The binder covers a mostly helical surface of a phosphate ABC transporter substrate-binding protein from Alteromonadales, where a phenylalanine lies near serines and positively charged side chains. It is a 68-residue minibinder with an acidic N-terminal loop leading into its helices.

Target sequence: MIKRIFLATSLALLAHTSSAAVVMIGHPATADQLTKKQAQAIYLAKSKKLPGGMSVTVNELAAGDPIRTEFHDKVTGKSDAQLKSYWSRLVFTGKAAAPSEHSSAVAMKAAVAAKPGAVGYIDEADVDGSVVVLFKP

Starting binder: EDDEDEEANEDETEAEVIAEMFRYLYRQFRKGAPRAFLLKKNKDLYDFAKEHKNTEILAKLEELRKKI

Folding the sequences together gives this model.
Amino acid sequence: MIKRIFLATSLALLAHTSSAAVVMIGHPATADQLTKKQAQAIYLAKSKKLPGGMSVTVNELAAGDPIRTEFHDKVTGKSDAQLKSYWSRLVFTGKAAAPSEHSSAVAMKAAVAAKPGAVGYIDEADVDGSVVVLFKP
Amino acid sequence: EDDEDEEANEDETEAEVIAEMFRYLYRQFRKGAPRAFLLKKNKDLYDFAKEHKNTEILAKLEELRKKI
Repeated sequence: MIKRIFLATSLALLAHTSSAAVVMIGHPATADQLTKKQAQAIYLAKSKKLPGGMSVTVNELAAGDPIRTEFHDKVTGKSDAQLKSYWSRLVFTGKAAAPSEHSSAVAMKAAVAAKPGAVGYIDEADVDGSVVVLFKP
Repeated sequence: EDDEDEEANEDETEAEVIAEMFRYLYRQFRKGAPRAFLLKKNKDLYDFAKEHKNTEILAKLEELRKKI
């Protein structure tokens, strides 16, 4: 009656296969927490400031990154093609600056940590003390 | 009702976006914007329209370039 527990311990690690838990991040000096609506407004350039009044700098992962696809599916509802067209018009007409694109979570964190008001997104598993979480979709 | 509304209109096609960018450029030309600005915008939009195979806007950009 005592030996029936052994099998449960060996399967606990399989729970780590879910890697699609994206979070929106900010510079460590940021005290704000965002709603979905605020995160969306920032990533569509409808708001150029964080709620605390700091000017926002938008960072993106490269087109085709699965974390980018998940973030925008949950936050803006736009595909890579739709994002390209949306931002191209804003940049062309001078209404927004093109976001910087980064090829890794490391590059994204470095860019966000380097500038007050910078925002980005990464897999939750990649979060460390160099950034703060602003919003979890 | 949907013409020239807020840029937040999410239902626009790529063709509609490119056409709006051309109308913007043409307005700047009509307003007498600097030649260097117009040439850069014309080239940028040409490259974008070419990527999307928008031959109608490519032709319009070629004609506008002659006037710049």

All structures and changes in binding described here come from computation rather than measurement.

At the start, binder residues M21, Y24 and L25 in helix 1, with K41 and L45 in helix 2, surround target F92. Binder E12, V17, E20 and M21 meet target R89, while binder F48 and E51 meet target K84. Each candidate adds substitutions to the template, meaning the best design so far.

## Candidate 1

Would Y24S+F48N be a gain or a loss for binding?

Prediction: A large loss. In the template, binder Y24 rests against target F92 and T93, and binder F48 against target K84 and S88. With small polar replacements, no reliable binding arrangement emerges. Lost aromatic packing is a likely cause, though the two effects cannot be separated.

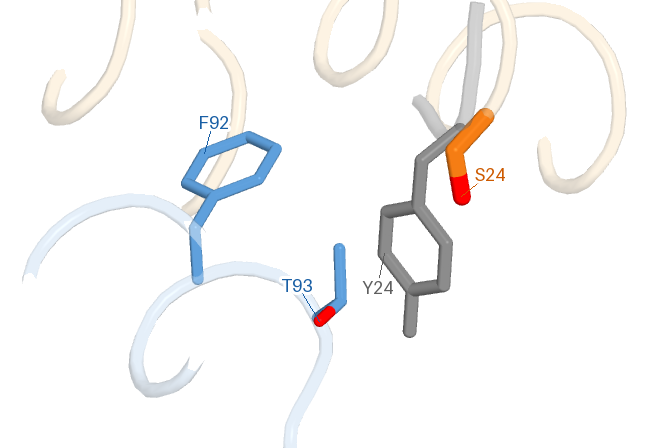
Y24S laid onto the template's pose, with the old side chain gray, the new one orange, and target F92 and T93 blue. Here and below, any dashes link polar atoms that lie close in one sampled model; the description keeps to bonds found in a majority of the models.

## Candidate 2

Could you say whether E10P is favourable for binding?

Prediction: Neutral. The loop glutamate has no steady partner, whereas the proline's backbone hydrogen-bonds to target Q82. Binder A8 gains contact with target Y86, but binder F48 loses contact with target K84. These changes may offset each other, and the template stays.

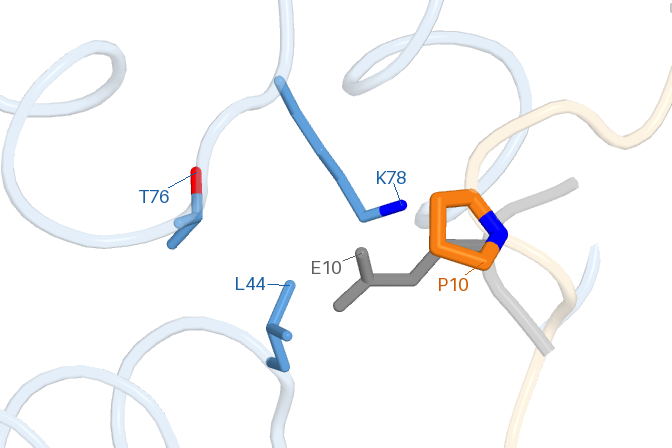
E10P with target L44, T76 and K78.

## Candidate 3

Is binding lost with E7R+L45P?

Prediction: Yes, it declines sharply. Binder E7, in the loop, has no lasting contact, while L45 presses against target F92. The candidate cannot be placed confidently on the target. Proline plausibly distorts helix 2 and removes that packing, though the charge reversal may contribute.

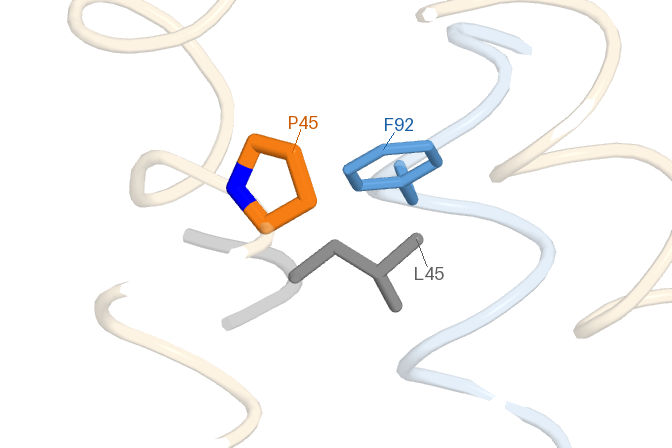
L45P laid onto the template's pose, beside target F92.

## Candidate 4

Would Y24N+E51N be a gain or a loss?

Prediction: A large loss. The binder gives up both the ring that covers target F92 and T93 and the charge that pairs with target K84, and no dependable pose remains. Short, neutral asparagine probably fills neither role.

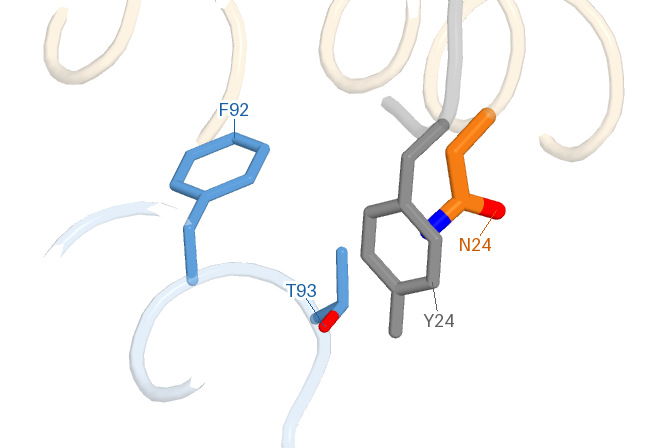
Y24N with target F92 and T93.

## Candidate 5

Is K41A a favourable change?

Prediction: No, strongly unfavourable. Binder K41 lies against target F92 and donates a hydrogen bond to its backbone. Alanine still touches F92 but has no side-chain donor, which suggests that lysine's reach and hydrogen bond matter greatly.

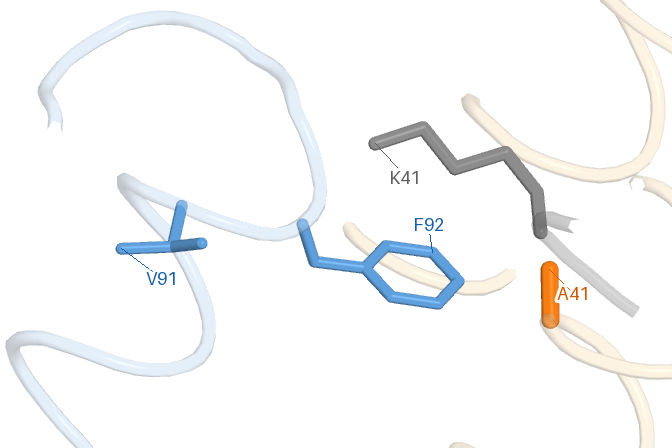
K41A with target V91 and F92.

## Candidate 6

Is binding lost with A8Q+E14Y?

Prediction: No, it is preserved. Binder loop position 8 has no steady contact either way. In helix 1, E14 only grazes target A81 and S85, whereas tyrosine packs against both and hydrogen-bonds to the A81 backbone. Binder M21 loses contact with target S88, perhaps cancelling any benefit. Neither substitution is kept.

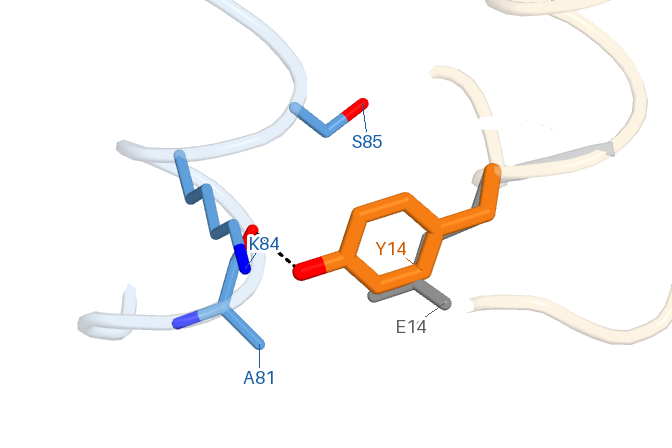
E14Y with target A81, K84 and S85.

## Candidate 7

Would E14A be a gain or a loss?

Prediction: A gain. Glutamate brushes target A81 and S85, and alanine brushes only S85, so the contacts do not explain it. Alanine may stabilize helix 1 or spare the cost of holding an unpaired charge near the interface. E14A enters the template.

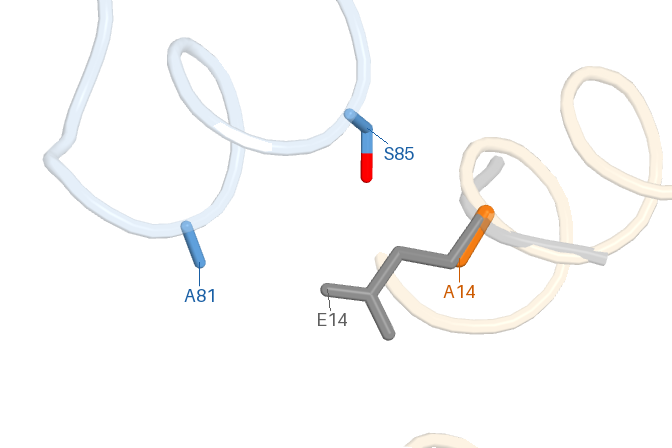
E14A with target A81 and S85.

## Candidate 8

Could you say whether E10P is favourable on this template?

Prediction: Neither favourable nor harmful. The loop position goes from no stable contact to a glancing one with target K78, apparently too little to matter. The template stays.

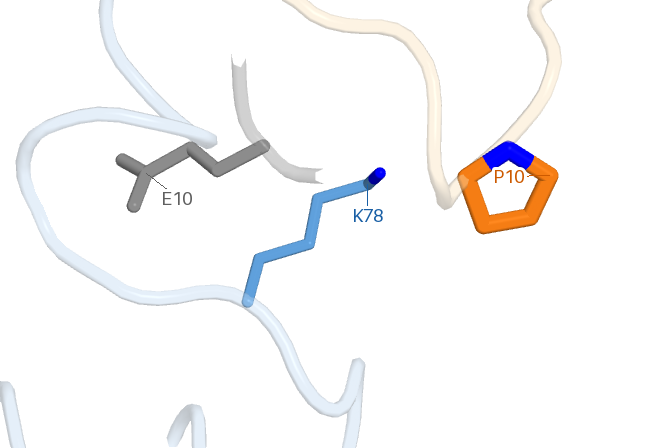
E10P near target K78, with the template laid onto the new pose.

## Candidate 9

Is binding lost with A14S+K41Y?

Prediction: Yes, it falls steeply. Binder A14 only skims target S85, while K41 both packs and hydrogen-bonds with target F92. The candidate has no convincing pose. A rigid tyrosine probably cannot reproduce lysine's geometry, although serine's share is unknown.

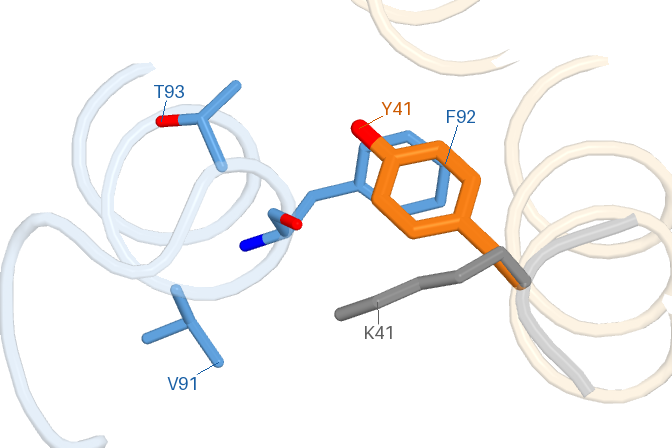
K41Y laid onto the template's pose, with target V91, F92 and T93.

## Candidate 10

Would E10P+E12D be a gain or a loss?

Prediction: A gain. Neither loop glutamate holds a steady contact in this template. Now binder P10 nestles against target L44, K78 and Y86, binder D12 forms a salt bridge with target R89, and binder A8 meets target Y86. Since E10P alone is neutral, the shorter acid seems necessary, acting by itself or helping proline seat the loop. Both substitutions are carried forward.

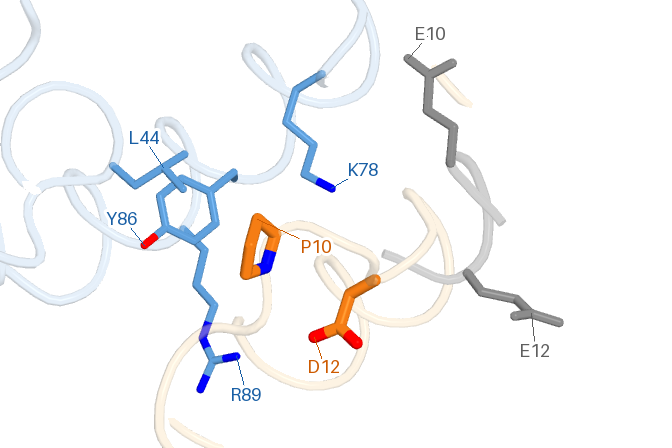
E10P+E12D with target L44, K78, Y86 and R89, the previous template laid onto the new pose.

## Candidate 11

Is E1S a favourable change?

Prediction: Neutral. Neither residue engages the target from the tip of the binder's loop, so this charge appears dispensable. The template is unchanged.

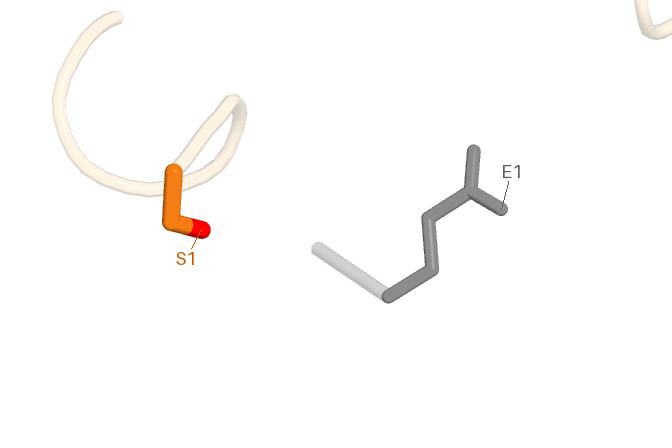
E1S with the template laid onto the new pose and no target residue close enough to draw.

## Candidate 12

Is binding lost with L45R?

Prediction: Yes, it declines severely. Leucine offers target F92 a nonpolar surface, and with arginine the binder finds no reliable placement. A long, charged side chain probably fits poorly in the cluster around that ring.

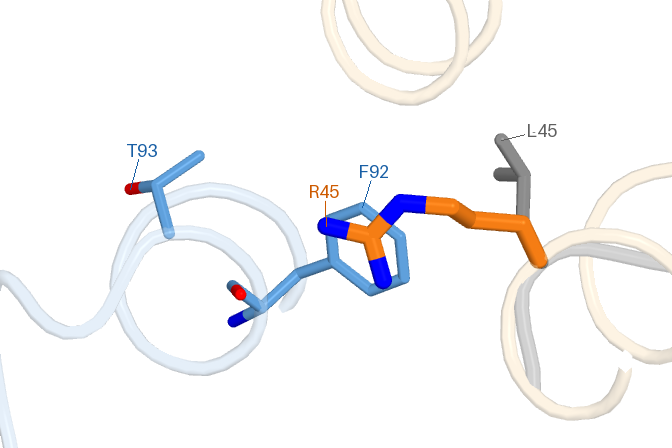
L45R laid onto the template's pose, with target F92 and T93.

## Candidate 13

Would E6D+L45E be a gain or a loss?

Prediction: A large loss. Binder loop position 6 loses its backbone hydrogen bond to target R89. Binder E45 still touches target F92, now joined by binder D44, but the pose shifts. Binder A8 leaves target Y86, and binder P10 leaves target L44 and K78. Charge beside the phenylalanine is again a plausible cause, though E6D may share the blame.

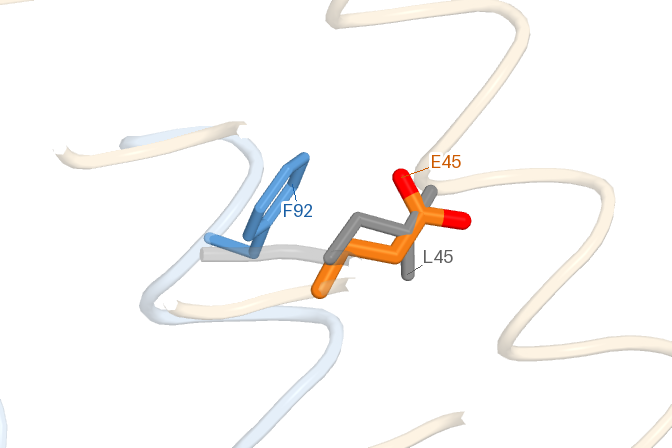
L45E with target F92.

## Candidate 14

Could you say whether A8L+K41R is favourable?

Prediction: No, unfavourable. Leucine keeps alanine's contacts with target Y86 and R89 and adds L90. Arginine keeps lysine's packing and hydrogen bond with target F92. The contacts leave the decline unexplained, and neither substitution is isolated.

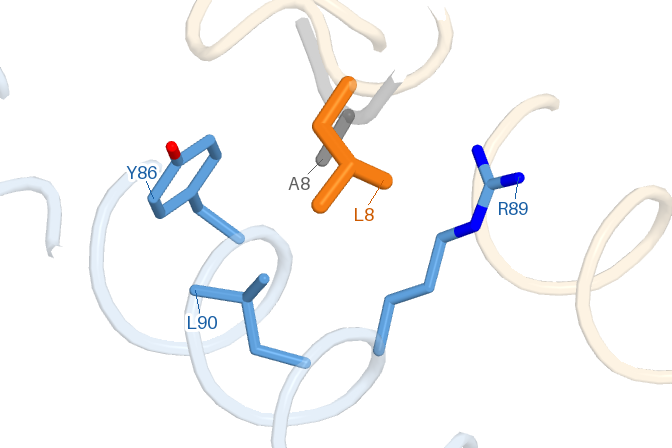
A8L with target Y86, R89 and L90.

## Candidate 15

Is binding lost with E7D+F48M?

Prediction: No, it is preserved. Binder position 7 gives up the salt bridge it makes to target K46 in this template. Methionine at 48 stays against target S88 but loses K84. Both lost contacts seem peripheral, and the template stays.

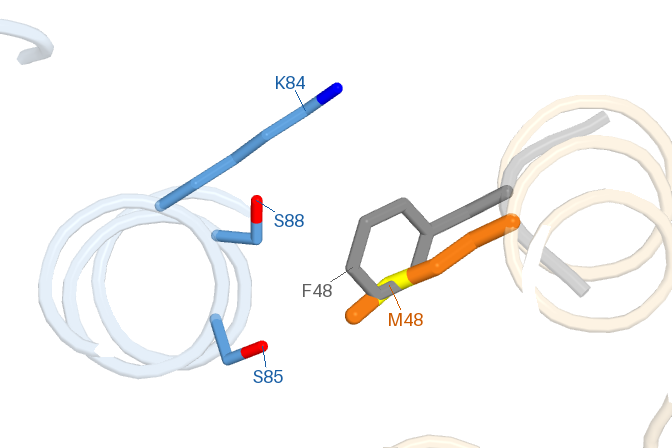
F48M with target K84, S85 and S88.

## Candidate 16

Would E20S+Q28K be a gain or a loss?

Prediction: A gain. In helix 1, binder position 20 still lies against target R89 but trades a salt bridge for a hydrogen bond. Position 28 has no steady contact before or after. Serine may leave the arginine more room to meet the acidic loop, or lysine may help indirectly. Both join the template, with the credit unresolved.

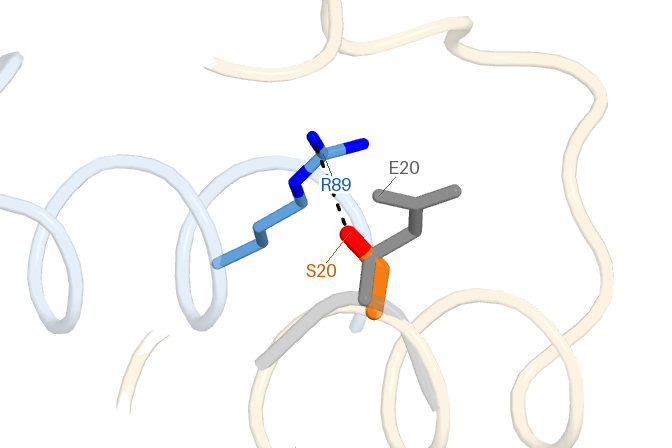
E20S with target R89.

## Candidate 17

Is K53G a favourable change?

Prediction: Neither favourable nor harmful. This binder loop position has no lasting target contact with either residue, which may be why flexible glycine is tolerated. It is not kept.

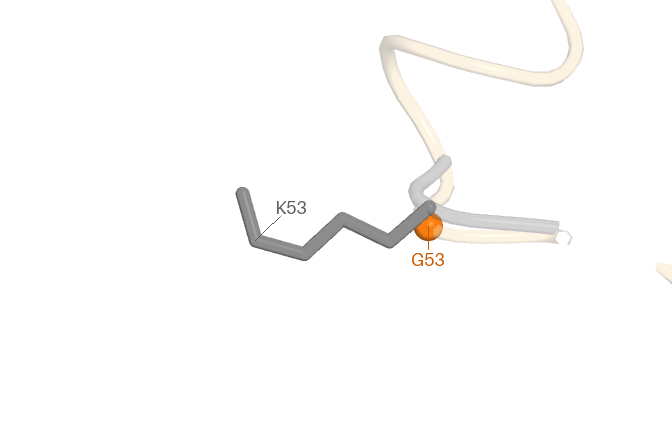
K53G, with no target residue close enough to draw.

## Candidate 18

Is binding lost with D5L+D12A?

Prediction: Yes, it declines. In the loop, binder D5 packs against target K95 and forms a salt bridge with it, while binder D12 now only grazes target R89. Neither replacement holds a contact. Removing the acids probably reduces attraction to this basic surface.

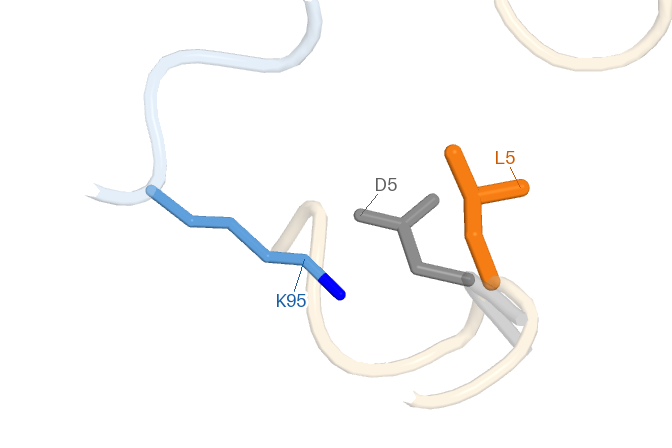
D5L with target K95.

## Candidate 19

Would E6D+D12E be a gain or a loss?

Prediction: A loss. Binder position 6 keeps its backbone hydrogen bond to target R89 but loses the salt bridge, while position 12 goes from a light touch to a salt bridge with that arginine. Net charge is unchanged, so the reach and placement of each acid appear to matter.

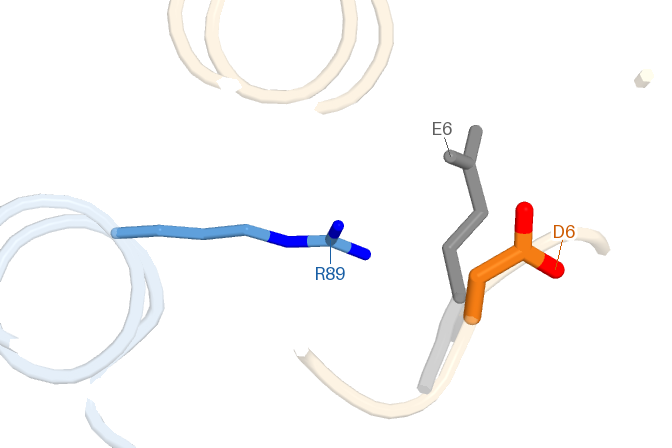
E6D with target R89.

## What the target wants

The best design is candidate 16, which carries E10P+E12D+E14A+E20S+Q28K. It is predicted to bind far better than the start, with a confidently modelled interface.

Final binder: EDDEDEEANPDDTAAEVIASMFRYLYRKFRKGAPRAFLLKKNKDLYDFAKEHKNTEILAKLEELRKKI

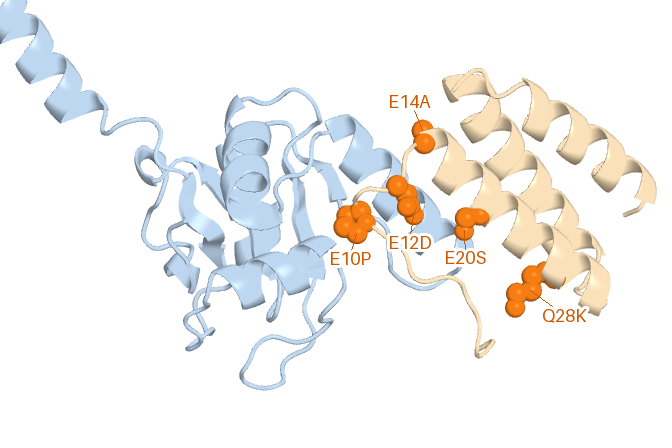
The final complex, with the target pale blue, the binder pale orange and the side chains that differ from the start as orange spheres.

The predictions favour a largely nonpolar pocket around target F92, built from binder M21, Y24, L25 and L45, with K41 hydrogen-bonding to the target backbone. Single substitutions support leucine at 45 and lysine at 41. Tyrosine at 24 also looks important, although that evidence comes from paired changes. At the edge, binder position 48 accepts phenylalanine or methionine against target S88, and binder E51 pairs with target K84.

They also favour a loop with well-placed acids: binder D5 meets target K95, binder E6 meets target R89, and binder D11 meets target K78. Proline at 10, accompanied by aspartate at 12, rests on target L44, K78 and Y86. In helix 1, the preferred choices are alanine at 14 and serine at 20 together with lysine at 28.

The predictions disfavour charge or proline at binder position 45, replacing K41, small polar residues at 24, removing the acids at 5 and 12 together, and exchanging the acid lengths at 6 and 12. Added contacts alone are a poor guide, since the candidates with larger side chains at 8 or 14 can touch more of the target without any predicted gain.